The target is a winged helix-turn-helix transcriptional regulator from Gammaproteobacteria.

Target sequence: MTMNAQQFPYDVYDDRCPTRDVLARLADKWALLVLGRLEKGPVRFNHLKRDIRGVTQKMLTQTLRKLERDGYISRKVYATVPITVEYHLTQLGKTLTDTITVMACWVEDNMDAIRQAQIVFDTRLGQNSGS

Starting binder sequence: SLEEKLKYAKASKQSYQDYMLMLMALAEIRINQLEKNPGDEEAAKKAKELKEYLKFMEEKFKKTTKEYEEYIAELEKLVNQ

Backbone model:
Amino acid sequence: MTMNAQQFPYDVYDDRCPTRDVLARLADKWALLVLGRLEKGPVRFNHLKRDIRGVTQKMLTQTLRKLERDGYISRKVYATVPITVEYHLTQLGKTLTDTITVMACWVEDNMDAIRQAQIVFDTRLGQNSGS
Amino acid sequence: SLEEKLKYAKASKQSYQDYMLMLMALAEIRINQLEKNPGDEEAAKKAKELKEYLKFMEEKFKKTTKEYEEYIAELEKLVNQ
């Protein structure tokens, strides 16, 4: 049998490595906002789009697909008239949302320090730009 | 070189935007969590403070993004001379 990628379940040099995908979700604004909204309960696409200010339909569709592929959300279809589609956190998605909540609490606790540091830095930058 | 300055400015703009958008998203998430508890006066106070922070961050984001865009445009003109 020749050596090929099929001998390794995960190719650690592939930019689609699952570890990289997890880290990318934590840095993805739209993924964070979708997960944060779903923590409160299931929601339809149009309600997500309304609740997440500034998101386009294309961005939201792409984000939902990535989150579903990664196992953080599931899509449920209901036989109503018209057909209703809802998005739900999975159990795995809930664990990720718990981590996001820790980060959100950290922002709450440190917002004044972050703001003050930015003001100080920007004041120095304005004073140094003439040199 | 001017071309190196242009590449660095674009990368710096992207890094700044990613960081600020993440912070603003986290603040928005926390605001929504705090507002889930009607009648909790301490949560309402914290949510109000976070909303003021979010407004500050949004204004800062717009201003700094515009400064990056103007600087990048200036560099692009110089590179094309």

All structures and outcomes described here are computational predictions, and none has been tested experimentally.

The first variant carries K46R, in the binder's second helix, and is expected to be a stronger binder than the starting design. Lys46 only grazes target Glu108, whereas Arg46 lies against it and forms a salt bridge. The longer reach and broad, charged tip of arginine probably make the carboxylate easier to engage. K46R enters the parent sequence, meaning the best design so far, from which each variant is made and against which it is judged.

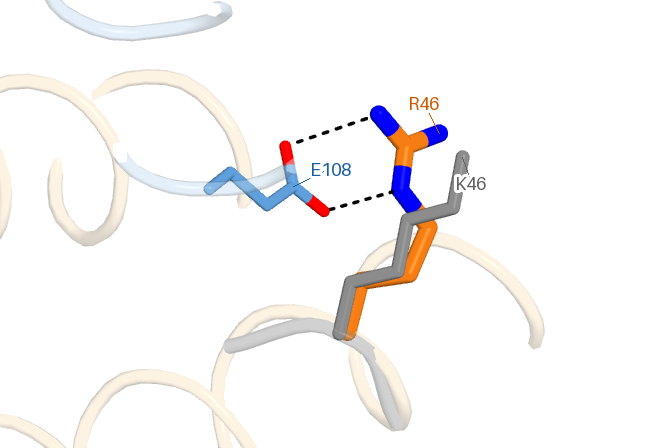
K46R beside target Glu108, with the old side chain in gray, the new one in orange and the target in blue. Dashes in these pictures mark polar contacts in a single prediction; only those that persist from model to model count as bonds in the text.

F56A, further along the second helix, is strongly disfavored by the calculation. Phe56 rests on Arg115 and Ile119 of a target helix, while Ala56 keeps no lasting contact with the target. A methyl group appears too small to cover the nonpolar surface that these two side chains offer, and Phe56 is retained.

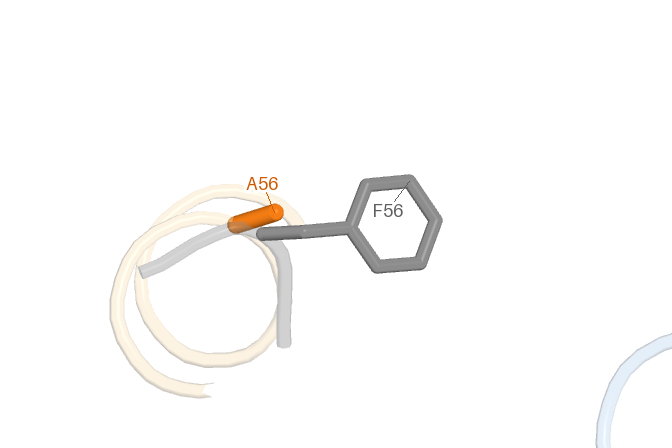
F56A, with the earlier binder superimposed on the new pose.

With I29R in the first helix and E49Q in the second, the modelled interface deteriorates sharply. In the parent sequence, Ile29 sits against target Leu32 and Glu49 just brushes target Met111. The variant cannot be placed reliably on the target, so its contacts are unknown. A charge forced into a hydrophobic contact at position 29 is the likelier cause, although the two edits are not separated.

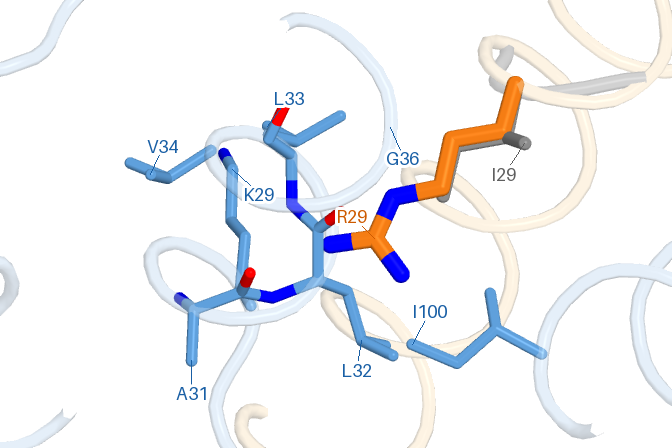
I29R superimposed on the earlier design's pose, near target Leu32, Leu33, Gly36 and Ile100.

The variant combining M20S, E28F, I29V and M57V is expected to be a weaker binder. Ser20 and Val57 give up the methionines' marginal contacts with target Gln118 and Met111, respectively. Phe28 lies on target Lys29 instead of Leu33, while Val29 still meets target Leu32. The binder also shifts, separating its Leu21 from target Lys29 and its Ala25 from target Leu33. The first helix seems less well seated, but no single edit can be blamed.

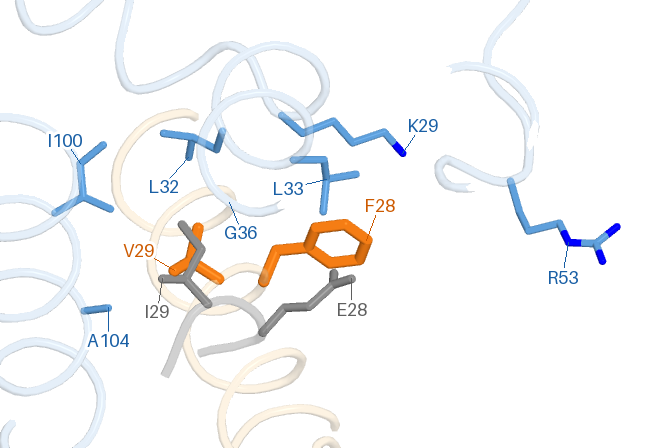
I29V and E28F among target residues including Lys29, Leu32 and Leu33.

L26D, in the first helix, causes the modelled interface to deteriorate severely. Leu26 fits against a nonpolar patch formed by target Met103, Ala104 and Val107, and with Asp26 no dependable binding arrangement emerges. Burying a carboxylate there would strip away its water without supplying a polar partner, which plausibly explains the loss.

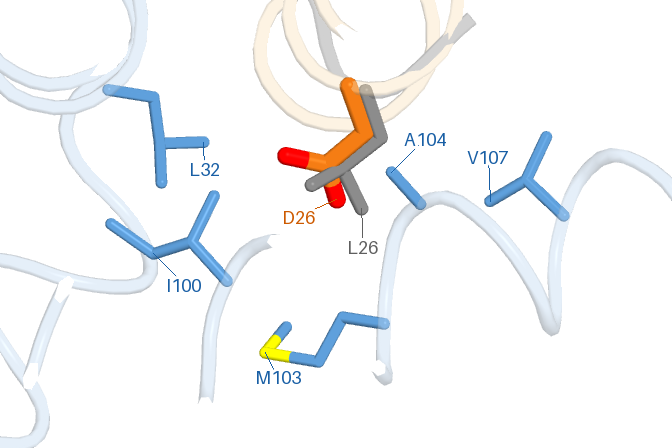
L26D overlaid on the earlier design's pose, with target Met103, Ala104 and Val107 among the residues shown.

L23R, E28P, Q33K and R46K together are heavily disfavored by the calculation. In the parent sequence, Leu23 skims target Val107 and Ile114, Glu28 leans on target Leu33, Gln33 hydrogen-bonds to target Thr101, and Arg46 pairs with target Glu108. The variant's position on the target is uncertain. R46K undoes the earlier gain, proline may distort the first helix, and Arg23 brings charge near nonpolar residues, but their individual costs are unresolved.

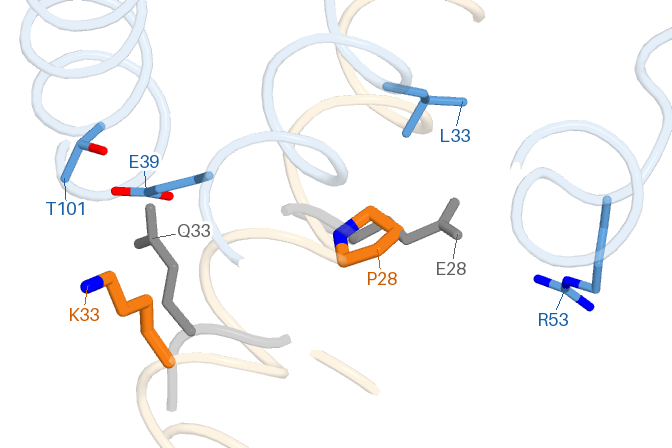
Q33K and E28P overlaid on the earlier design's pose, with target Leu33, Glu39, Arg53 and Thr101.

With F56W, the modelled interface improves. Phe56 contacts target Arg115 and Ile119; Trp56 keeps the first of these and lies against target Gln118 in place of the second. Taken with the alanine result, this suggests that the site rewards a broad aromatic face, which can cover the long arginine and glutamine side chains. F56W joins K46R in the parent sequence.

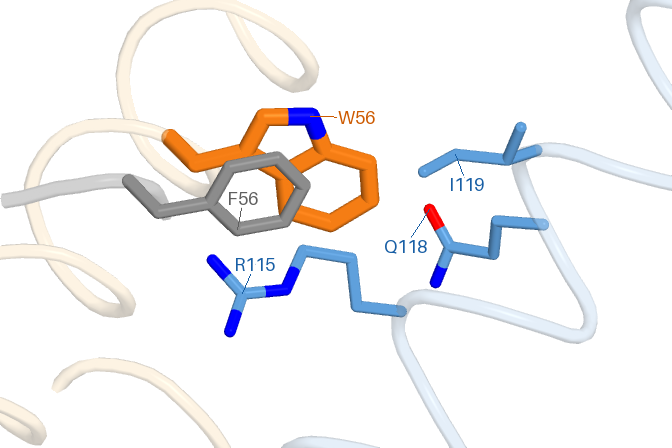
F56W beside target Arg115, Gln118 and Ile119.

The I29M variant is expected to be a weaker binder. Ile29 contacts target Leu32, but Met29 reaches toward target Ile100 instead, and binder Leu26 also loses touch with target Leu32. New contacts on the second helix, from Tyr53 to target Asp112 (including a hydrogen bond) and from Met57 to target Met111, do not compensate. The compact, branched isoleucine probably fits this site better than a flexible chain does, so hydrophobicity alone seems insufficient.

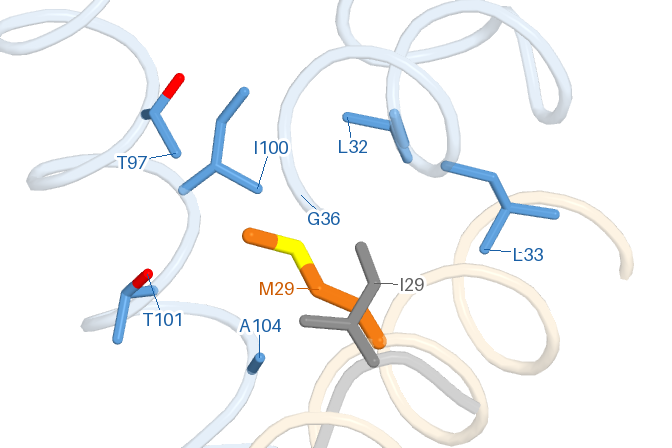
I29M surrounded by target residues including Leu32, Gly36 and Ile100.

The pair N32F and E49S is favored by the calculation. Asn32, in the first helix, has no persistent target contact, whereas Phe32 lies against target Arg37 and Lys40, whose hydrocarbon stems can support a ring despite their charged ends. Position 49 remains at the fringe of target Met111, and binder Leu26 loses its contact with target Leu32. The added aromatic contact is the more plausible source of the gain, though it is not tested alone. Both edits are carried forward.

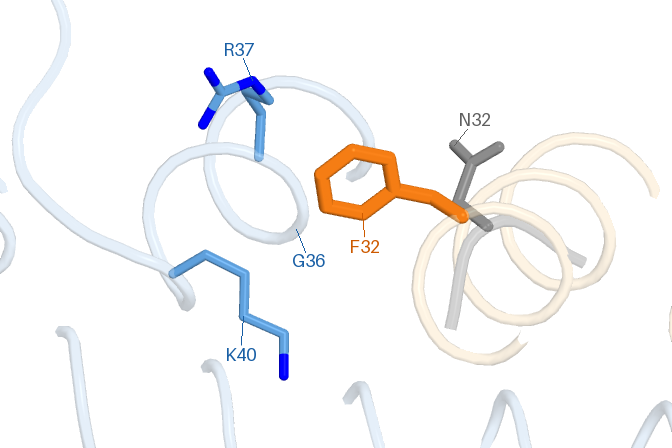
N32F next to target Gly36, Arg37 and Lys40.

A variant with R30Y and Y53T is expected to be a much weaker binder. In the parent sequence, Arg30 runs along target Ala104, Cys105 and Glu108, forming a salt bridge with the last, and Tyr53 rests on target Met111. No trustworthy placement is obtained after the edits. Losing a charge pair on one helix and an aromatic ring on the other could each contribute.

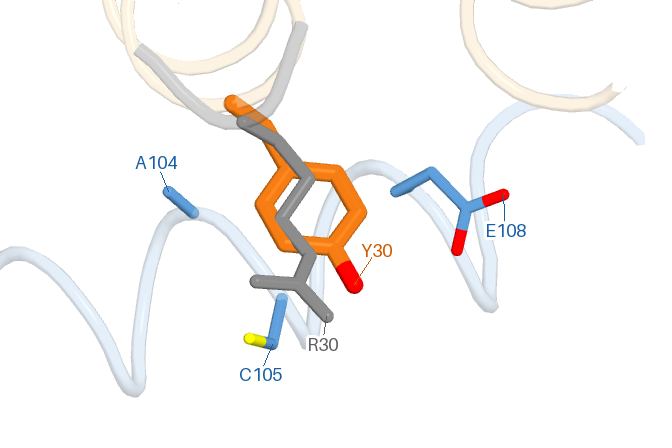
R30Y with target Ala104, Cys105 and Glu108.

When L21Y, I29L, Y53H and K60P are introduced together, the modelled interface deteriorates greatly. Position 21 stays marginal to target Lys29. Leu29 keeps target Gly36 but trades target Leu32 for Ala104, and His53 adds target Arg115 and a hydrogen bond to target Asp112. Pro60 removes the salt bridge from Lys60 to target Asp122 and may disturb the second helix. The binder moves, pulling its Ala25 and Glu28 off target Leu33 and its Phe32 off target Lys40. These scattered losses apparently outweigh the new histidine contacts.

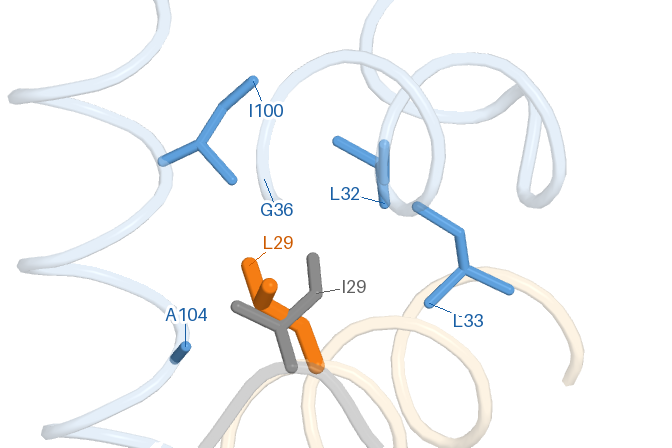
I29L near target Leu32, Leu33, Gly36, Ile100 and Ala104.

M20L with R30L is strongly disfavored by the calculation. Leu20, like methionine, hardly reaches target Gln118. Leu30 still covers target Ala104, Cys105 and Glu108 but cannot form the salt bridge. Elsewhere, binder Arg46 sits less closely on target Glu108, and binder Phe32 and Lys36 leave target Lys40, although Ile29 gains target Leu33 and Lys60 gains target Gln118. The result suggests that position 30 needs charge as well as bulk, with the caveat that M20L is also present.

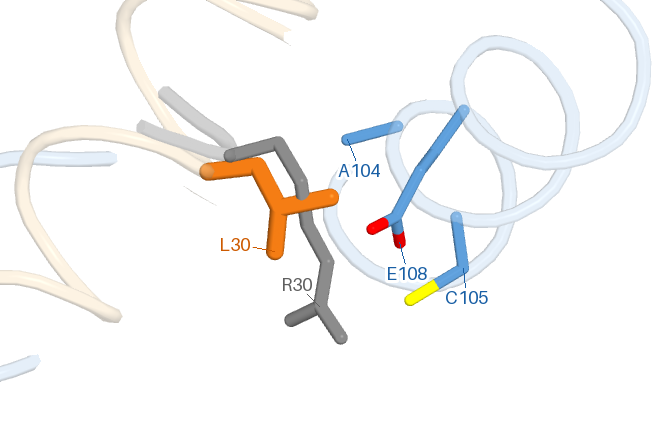
R30L alongside target Ala104, Cys105 and Glu108.

The variant bearing Y8T, A27T, K36A and Y53F is expected to be a stronger binder. Position 8 makes no consistent target contact in either form, position 27 still only grazes target Val107, and Ala36 keeps the contact with target Lys40 while removing a like charge beside it. The clearest change is at position 53, where tyrosine meets only target Met111 and phenylalanine nestles among target Val107, Met111, Ile114 and Arg115. Without its hydroxyl, the ring may settle more fully into this largely nonpolar site. The edits are not tested separately, and all four enter the parent sequence.

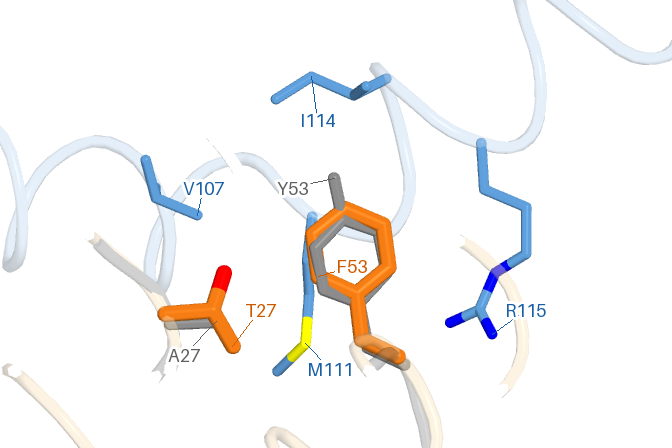
Y53F and A27T with target Val107, Met111, Ile114 and Arg115.

After F53I, the modelled interface deteriorates. Ile53 retains target Met111 but no longer reaches target Val107, Ile114 or Arg115. Binder Leu23 and Met57 move into contact with that target methionine, while binder Leu50 loses it. Because isoleucine is also hydrophobic, the length and flat shape of the phenyl ring are probably what matter, and Phe53 stays.

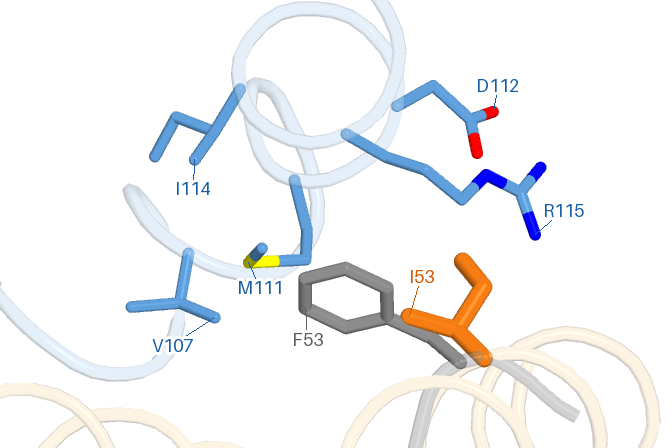
F53I near target Val107, Met111, Asp112, Ile114 and Arg115.

R30N and F32Y, both in the first helix, are jointly disfavored by the calculation. Asn30 offers a hydrogen bond to target Glu108 in place of arginine's salt bridge and its close fit along target Ala104 and Cys105. Tyr32 keeps target Arg37, adds a hydrogen bond to it and also contacts target Lys40. A loss at position 30 that exceeds any gain at 32 would agree with the other variants that replace Arg30, but the effect of tyrosine alone remains unknown.

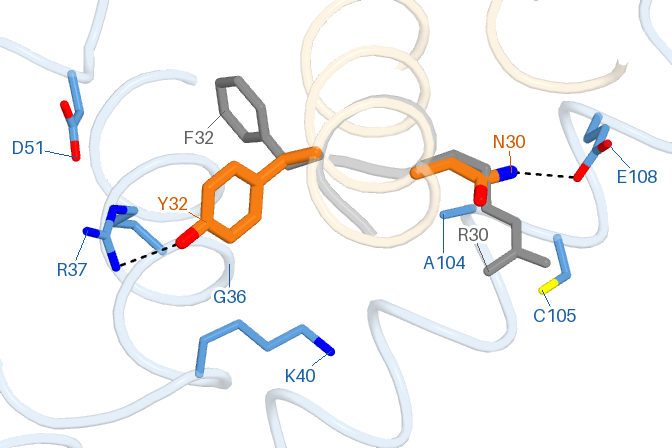
R30N and F32Y among target residues including Arg37, Lys40, Ala104 and Glu108.

L34I leaves the modelled interface essentially unchanged. Either side chain, on the first helix, is only at the edge of contact with target Glu108, and a new contact between binder Trp56 and target Ile119 brings no clear benefit. This peripheral position seems indifferent to the change in branching, and the parent sequence keeps Leu34.

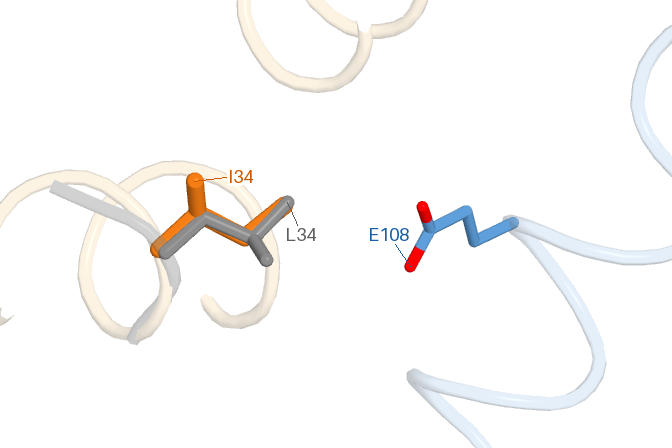
L34I beside target Glu108.

The K60R variant is expected to bind about as well as the parent sequence. Arg60 preserves the salt bridge to target Asp122 and adds a hydrogen bond to target Gln118, while binder Trp56 picks up target Ile119. The contacts do not explain why these additions yield no gain. Either positive side chain appears adequate, and Lys60 is retained.

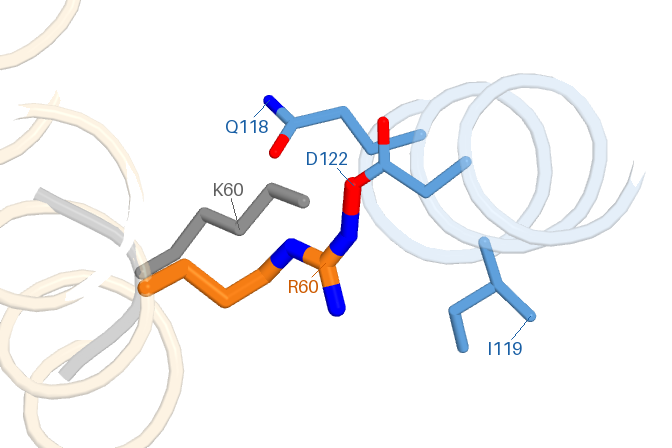
K60R with target Gln118, Ile119 and Asp122.

L21G, in the first helix, is neither favored nor disfavored by the calculation. Leu21 lies against target Lys29, which Gly21 scarcely reaches. That contact apparently contributes little, since even a residue with no side chain and a poor tendency to form helices is tolerated. The edit is not adopted.

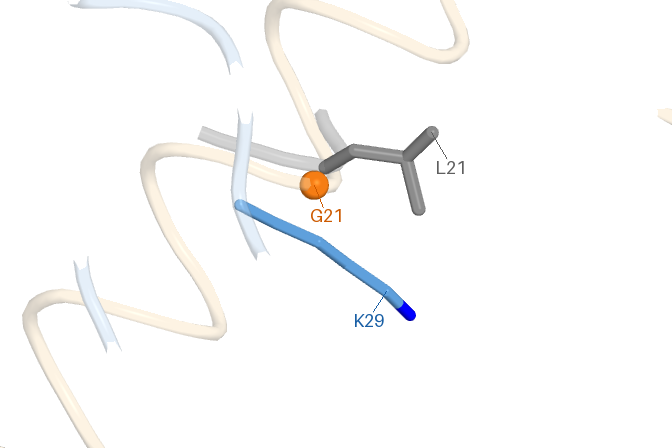
L21G next to target Lys29.

With L50Y, in the second helix, the design is expected to be a far weaker binder. Leu50 sits against target Glu108 and Met111. Tyr50 keeps both, adds target Val107 and hydrogen-bonds to the target backbone at Ala104 and Glu108, but binder Arg30 loses its contact with target Ala104. The larger ring may crowd a site that is already well filled, although the contacts alone do not account for so large a decline.

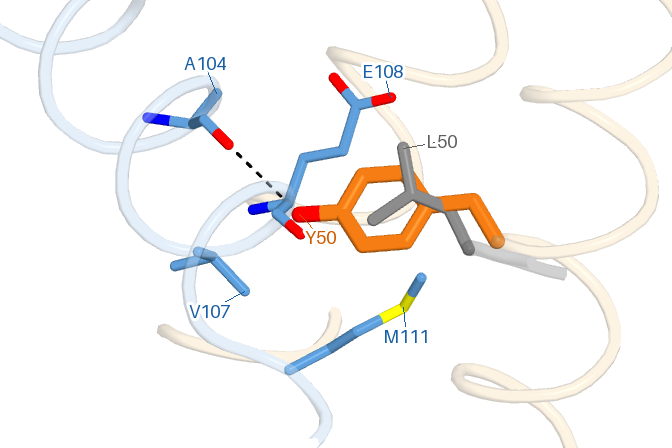
L50Y among target Ala104, Val107, Glu108 and Met111.

The best design overall carries Y8T, A27T, N32F, K36A, K46R, E49S, Y53F and F56W. It is expected to be a much stronger binder than the starting design, and its interface is predicted with confidence.

Final binder sequence: SLEEKLKTAKASKQSYQDYMLMLMALTEIRIFQLEANPGDEEAAKRAKSLKEFLKWMEEKFKKTTKEYEEYIAELEKLVNQ

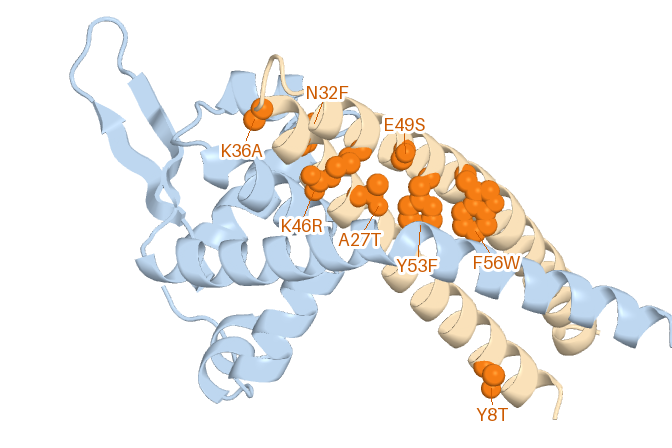
The final complex, with the target in pale blue, the binder in pale orange and the side chains that differ from the starting design as orange spheres.

Against this target, the predictions favor a closely fitted hydrophobic center spread over two binder helices. On the first, Leu26 covers target Met103, Ala104 and Val107, a branched Ile29 meets target Leu32 and Gly36, and Ala25 and Glu28 lie against target Leu33. On the second, they favor a moderately sized Leu50 against target Met111, a phenyl ring at 53 among target Val107, Met111, Ile114 and Arg115, and a large aromatic residue at 56 over target Arg115 and Gln118. A ring at binder position 32, beside target Arg37, probably extends this surface.

Around the center, the predictions favor complementary charges: arginine at binder position 46, and probably also at 30, facing target Glu108, and either lysine or arginine at 60 facing target Asp122. The best model also retains a hydrogen bond from Gln33 to target Thr101 and a salt bridge from Glu58 to target Arg53, neither tested in isolation. The calculation disfavors aspartate at binder position 26, methionine at 29, tyrosine at 50 and loss of the ring at 53 or 56. On the less direct evidence of combined edits, it also argues against a charge at 29, replacement of Arg30 and proline within either helix.